# Nanobody designs against a bacterial DUF6881 domain-containing protein

Target, a bacterial DUF6881 domain-containing protein: MKYLMIDWIHNFSDEPIKIYSEIDEQRNEIRKVELFRDGKIGYATETIEFGGCRLSIYPIPEIEEIATDPQFKPIEITKEEFEKVWQSRVKIECENI

Starting nanobody, numbered sequentially rather than by an antibody scheme: EVQLVESGGGVVQPGRSLRLSCAASGFTIRYYYIHWVRQAPGKGLEWIGNIDPLGSTNYNPSLKSLVTISRDDSTNTLYLQMNSLRAEDTAIYYCARDSLGWIYSRNHFLYAYWGKGTLVTVSS

A model of the two together, with the target as the first chain:
Amino acid sequence: MKYLMIDWIHNFSDEPIKIYSEIDEQRNEIRKVELFRDGKIGYATETIEFGGCRLSIYPIPEIEEIATDPQFKPIEITKEEFEKVWQSRVKIECENI
Amino acid sequence: EVQLVESGGGVVQPGRSLRLSCAASGFTIRYYYIHWVRQAPGKGLEWIGNIDPLGSTNYNPSLKSLVTISRDDSTNTLYLQMNSLRAEDTAIYYCARDSLGWIYSRNHFLYAYWGKGTLVTVSS
Repeated sequence: MKYLMIDWIHNFSDEPIKIYSEIDEQRNEIRKVELFRDGKIGYATETIEFGGCRLSIYPIPEIEEIATDPQFKPIEITKEEFEKVWQSRVKIECENI
Repeated sequence: EVQLVESGGGVVQPGRSLRLSCAASGFTIRYYYIHWVRQAPGKGLEWIGNIDPLGSTNYNPSLKSLVTISRDDSTNTLYLQMNSLRAEDTAIYYCARDSLGWIYSRNHFLYAYWGKGTLVTVSS
């Protein structure tokens, strides 16, 4: 398993500005968290979709490939860093109800 | 540096076939949606079709029976096969990389990188 955080630099109001991905050995996306400019979030697994978030149906490129486009600033993060963001999805969801 | 270079254009008689190439460098073509687009003299851009990272193709319905898009990942090259060419197919043909092939985008096509185009003239 590998874990990515991707800053996405754009002016759209309906696209995320940060994307957190858990990817397997074949680089298929297993879990995703999306953070939006207005503070809303989305998340997804194979069986769960929330906030309009969906898993990529395509393998995720290597970080070096993603970085060829200056609108993306990818880094590799730890499992612990990803899990912190993943667990926070529930807390944010509860606070908004 | 991300570059796309189209080639294979020229003068061709009506009813003939032509294959255009788009050589990509600075990125790996199979990770992206890549589009073919054309512009006839005095007209706007017309979308021809695309290919996705899994190799699935989609076409402009008005052109679907006349064109085929393919990709050779080993040479990092995209192809447009055009058959039964007509005078109305005279245009500059471009390939364009969409920056969102591996990311789910809600409602946007982003033609982030373009080639300089190759001219096709269909003349009797």

Every structure and binding outcome described here was computed, not measured in an experiment.

## 1. Y31->H

The CDR1 edit Y31->H was predicted to be deleterious relative to the starting nanobody. Y31 had rested against target P61 and E65, and with histidine the nanobody could not be placed reliably. The smaller, more polar ring may have covered the proline less well. The starting sequence remained the working design.

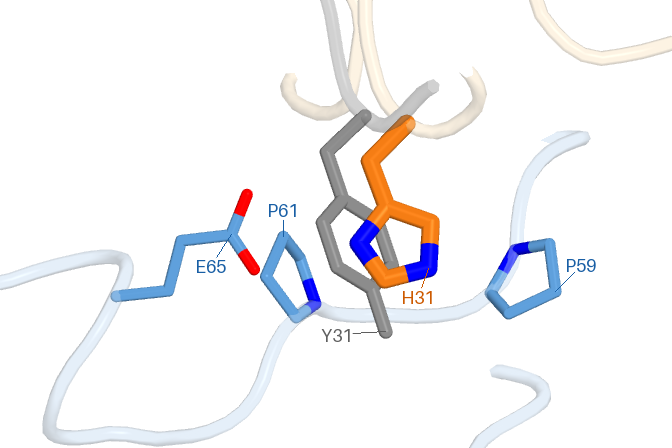
Y31->H near target P59, P61 and E65, with the old side chain in gray, the new one in orange and target residues in blue. These views use one predicted model apiece and draw its polar contacts as dashes; the text follows the consensus of the predictions, so the two can differ.

## 2. W102->E

With W102->E in CDR3, the modelled interface deteriorated, and the edit was dropped. The tryptophan had nestled among target I6, P61, I66 and F72 while its backbone hydrogen-bonded to target S56. The variant gave no dependable binding geometry, but a short, charged side chain would be expected to suit this hydrophobic patch poorly.

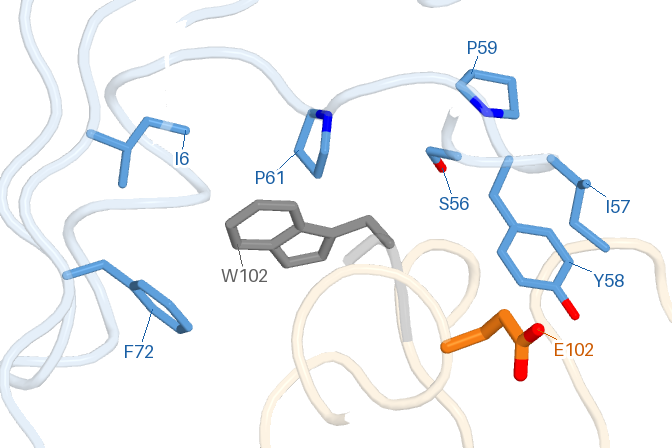
W102->E laid onto the earlier design's pose, with target I6, S56, P61 and F72 among the residues drawn.

## 3. Y32->V and L54->Q

Combining Y32->V in CDR1 with L54->Q in CDR2 was computed to be unfavorable, so neither was kept. Y32 had leaned on target E65 and hydrogen-bonded to it, and L54 had touched the ring of target Y58. The new complex was too uncertain to interpret. Valine cannot supply that hydrogen bond and glutamine is a more polar partner for a ring, so either edit could have been responsible.

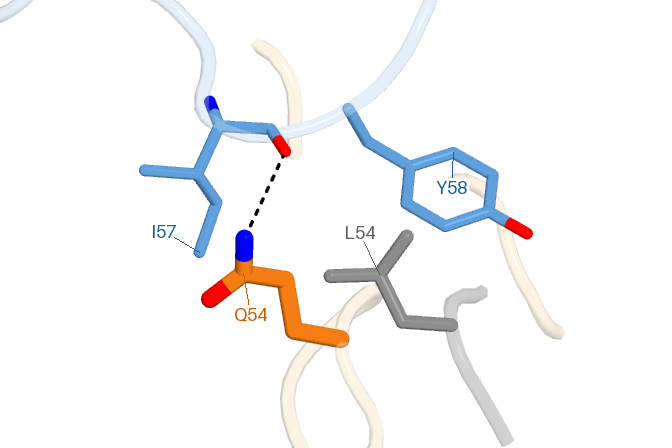
L54->Q beside target I57 and Y58.

## 4. P53->I and L54->S

The CDR2 pair P53->I and L54->S was inferior by the score and was set aside. Both original residues had lain against target Y58, and the variant had no trustworthy placement. Losing proline may have loosened the loop, while serine offers little nonpolar surface, but the two effects could not be separated.

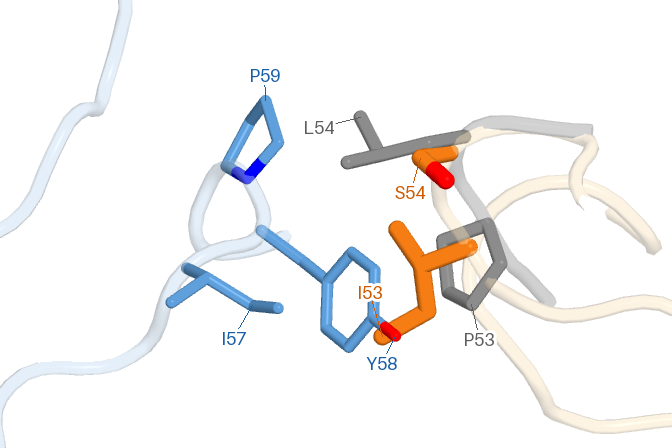
P53->I and L54->S laid onto the earlier design's pose, near target I57, Y58 and P59.

## 5. G26->L and F27->W

Together, G26->L and F27->W in CDR1 were predicted to be beneficial, and this became the working design. Before and after, position 26 only grazed target T68, and position 27 only grazed target E65 and T68. Elsewhere, binder Y113 gained a hydrogen bond to target D69, and binder L100 lost contact with target W8.

The direct contacts did not explain the gain. The larger side chains may have altered how CDR1 sat against the rest of the nanobody.

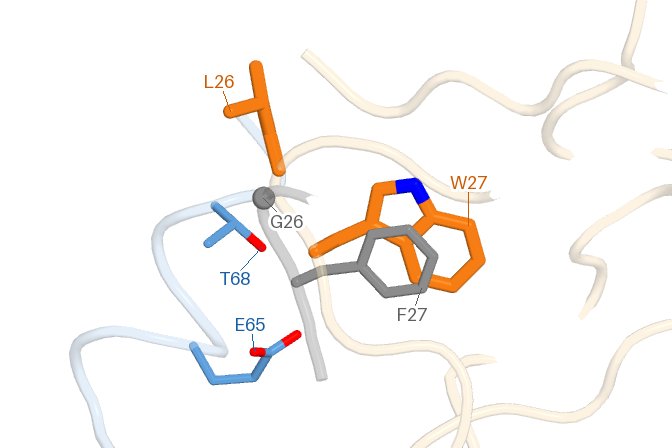
G26->L and F27->W near target E65 and T68.

## 6. N107->H

N107->H in CDR3 was predicted to be neutral, leaving the working design unchanged. Asparagine had hydrogen-bonded to target D14 and E15 and rested against E15. Histidine kept the bond to D14, the backbone bond to E15 and the packing there, but traded the side-chain bond to E15 for packing against target F12 and D14. Binder R106 also lost contact with target F36. The gains and losses appeared to cancel.

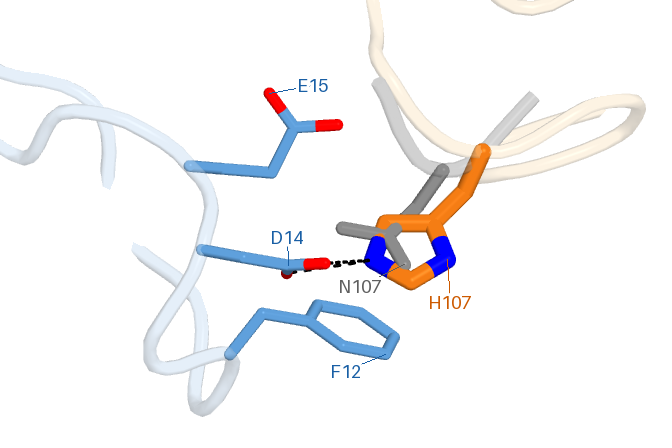
N107->H beside target F12, D14 and E15.

## 7. N107->H and L110->V

When N107->H was paired with L110->V, the modelled interface improved, and both CDR3 edits were carried forward. H107 made the same contacts as in design 6. L110 had no consistent target contact in the working design, whereas valine settled against target F12.

Because the histidine alone had been neutral, the comparison pointed to valine, possibly in concert with H107. Its compact, branched side chain may have fitted better beside the phenylalanine ring.

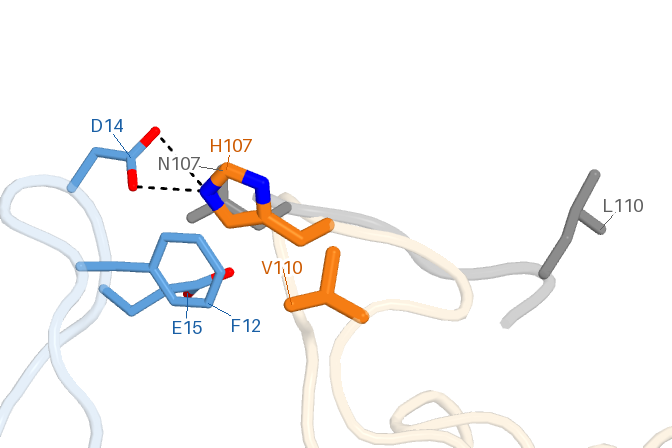
N107->H and L110->V with target F12, D14 and E15.

## 8. Y31->N and R106->Y

The design carrying Y31->N and R106->Y was far inferior by the score and was discarded. In CDR3, R106 had formed salt bridges with target E15 and E34 and hydrogen bonds to the backbone of target D14 and G52. Y31 had covered target P61 and E65.

No reliable complex emerged. Tyrosine cannot replace arginine's positive charge beside acidic residues, and asparagine lacks an aromatic face, so both edits plausibly contributed.

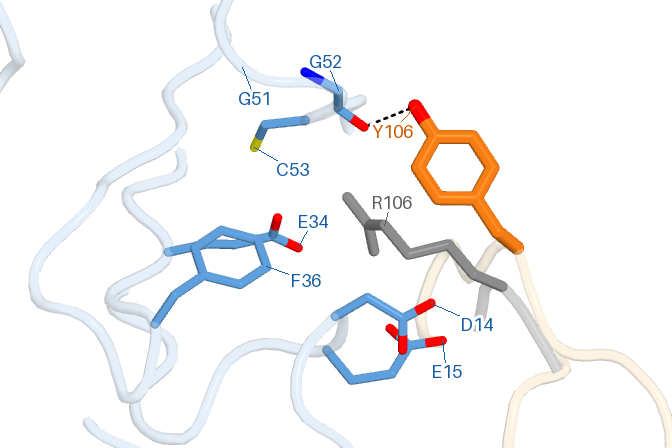
R106->Y among target residues including D14, E15, E34, F36 and G52.

## 9. Y33->F and Y111->N

Y33->F in CDR1 with Y111->N in CDR3 was computed to be unfavorable, and the working design stood. F33 still touched target Y58 but, lacking the hydroxyl, no longer hydrogen-bonded to it. Y111 had spanned target H10 and F12 and bonded to the backbone of target N11, while the shorter asparagine reached only F12. Binder L100 gained contact with target F72, apparently too little to compensate. Each edit removed a hydrogen bond, and neither could be singled out.

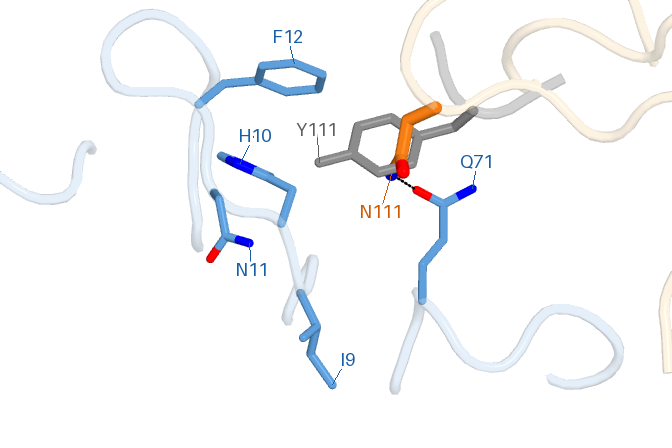
Y111->N near target I9, H10, N11, F12 and Q71.

## 10. Y31->H and Y111->G

The modelled interface deteriorated sharply with Y31->H and Y111->G, and neither was retained. Here H31 stayed against target P61 and hydrogen-bonded to target E65 instead of packing on it. Glycine gave up the contacts of Y111 with target H10, N11 and F12 and merely brushed target Q71. Binder W102 picked up target I60.

Y31->H had already been unfavorable alone in design 1, and removing the ring at 111 probably added to the penalty.

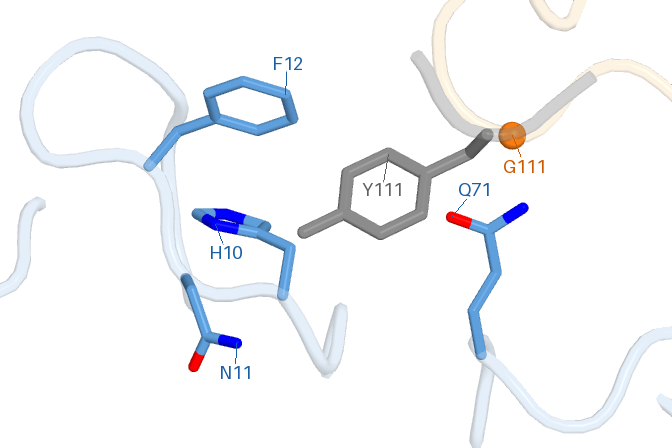
Y111->G near target H10, N11, F12 and Q71.

## 11. Y31->F and Y113->K

Y31->F together with the CDR3 edit Y113->K was predicted to be strongly deleterious and was not adopted. Phenylalanine preserved the packing against target P61 and E65. Y113 had touched and hydrogen-bonded to target D69, but lysine found no lasting partner despite its complementary charge.

Binder V2 also lost target D69, binder Y32 lost its hydrogen bond to target E65, and binder Y111 lost target F12, although binder W102 gained target I60. The pattern suggested that the lysine was the more disruptive edit, but it was not tested alone.

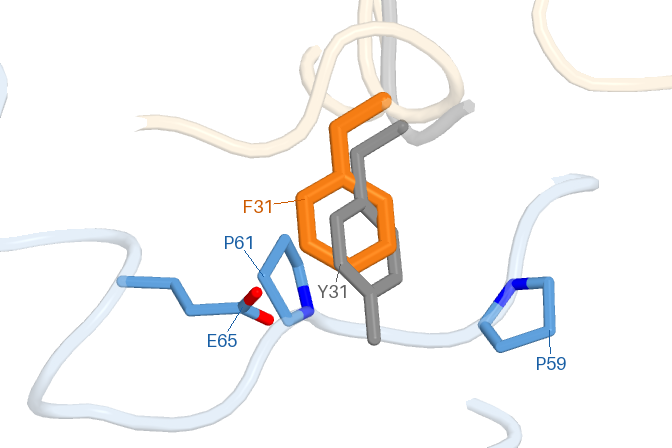
Y31->F beside target P59, P61 and E65.

## 12. W27->F

W27->F, which restored the starting residue while keeping L26, was inferior by the score, so tryptophan stayed. Either ring made only glancing contact with target E65 and T68, but binder V2 lost its contact with target D69. This reversal showed that W27 mattered to the prediction. The larger ring may have worked indirectly, by supporting nearby parts of the nanobody.

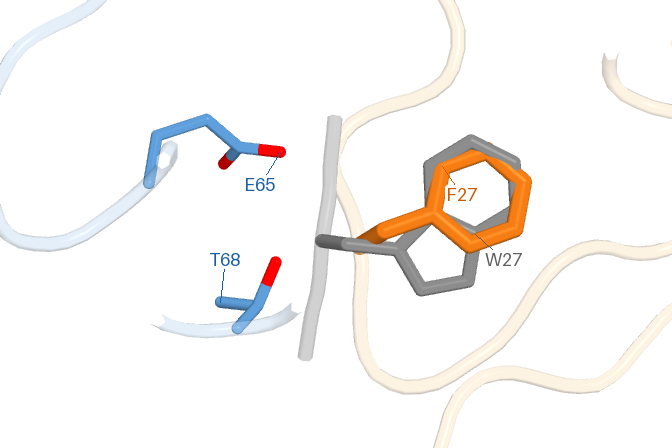
W27->F near target E65 and T68.

## 13. Y32->D

On its own, Y32->D in CDR1 was computed to be highly unfavorable and was rejected. Y32 had hydrogen-bonded to target E65, and the variant could not be positioned with confidence. Aspartate is much shorter and would put a negative charge near that glutamate, so it probably replaced an attraction with a repulsion.

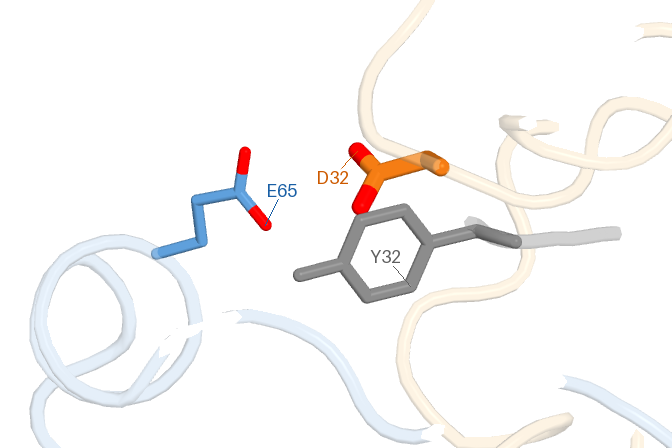
Y32->D beside target E65.

## 14. S99->I

With S99->I in CDR3, the modelled interface improved greatly, and the edit entered the working design. Serine had made no persistent target contact, whereas isoleucine lay against target W8 and F72. Covering these aromatic strand residues with a hydrophobic side chain was the likely source of the gain.

Contacts also shifted elsewhere. Binder Y31 reached target P59, and binder Y32 added hydrogen bonds to target T68 and the backbone of target E65. Target D69 lost its salt bridge with binder R97 and its contact with binder V2, and binder Y33 stopped packing against target Y58.

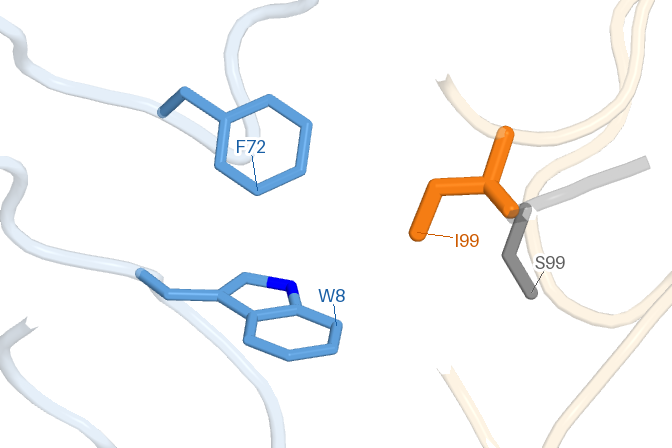
S99->I with target W8 and F72.

## 15. V110->Y and Y111->G

The adjacent CDR3 edits V110->Y and Y111->G were predicted to be strongly deleterious, and the working design was kept. Y110 retained valine's contact with target F12 and added target H10. Y111 had rested on target F12 and Q71, while glycine scarcely reached Q71.

Binder R97 and Y113 re-engaged target D69, but binder Y31 and P53 lost target P59, and binder Y32 lost its bond to target T68. A tyrosine at 110 apparently could not stand in for the one at 111, although its own bulk may also have carried a cost.

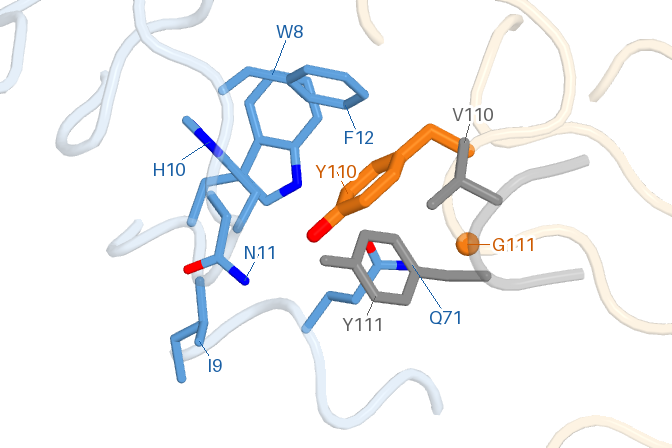
V110->Y and Y111->G near target residues including H10, F12 and Q71.

## 16. G101->W

G101->W in CDR3 gave a design far inferior by the score, and glycine was retained. It had only skimmed target S56 and Y58, whereas tryptophan pressed against target I60 and I66. The contacts that binder Y31 and Y32 had gained in design 14 disappeared, and those that binder V2, Y33 and R97 had lost returned.

The bulky ring may have pushed the nanobody out of its preferred seating, or the loop may have needed glycine's backbone freedom.

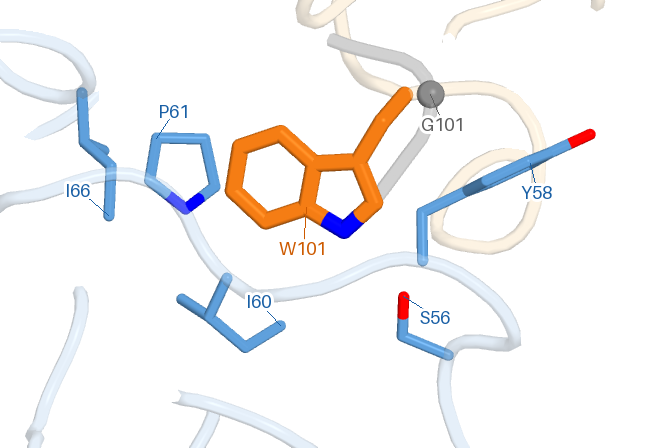
G101->W among target S56, Y58, I60, P61 and I66.

## Final design and what the predictions favored

Design 14 was the best overall, far superior to the start by the score and with a confidently predicted interface. It carried G26->L, F27->W, S99->I, N107->H and L110->V.

Final sequence: EVQLVESGGGVVQPGRSLRLSCAASLWTIRYYYIHWVRQAPGKGLEWIGNIDPLGSTNYNPSLKSLVTISRDDSTNTLYLQMNSLRAEDTAIYYCARDILGWIYSRHHFVYAYWGKGTLVTVSS

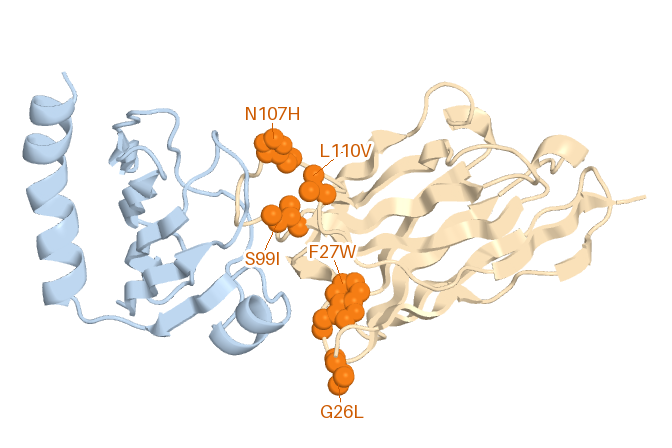
The final complex, with the target in pale blue, the binder in pale orange and side chains that differ from the start as orange spheres.

The predictions favored hydrophobic CDR3 side chains over the target patch formed by I6, W8, P61, I66 and F72. Binder I99, L100, W102 and I103 covered it, with single edits supporting isoleucine at 99, tryptophan at 102 and glycine at 101. Nearby, target D14 and E15 were met by the positive charge of binder R106 and hydrogen bonds from binder S105 and H107. Target F12 was flanked by the binder's H107, compact V110 and aromatic Y111.

In CDR1, the models preferred tyrosine at 31 against target P59, P61 and E65, and tyrosine at 32 to hydrogen-bond with target E65 and T68. Tryptophan at 27 was favored despite little direct contact. Binder Y33, D52, P53 and L54 surrounded target Y58 with hydrogen bonds and nonpolar packing.

The clearest changes to avoid were acidic residues at binder positions 32 and 102, histidine at 31 and a bulky ring at 101. Paired edits also argued, less directly, against replacing binder Y33, P53, L54, R106, Y111 or Y113.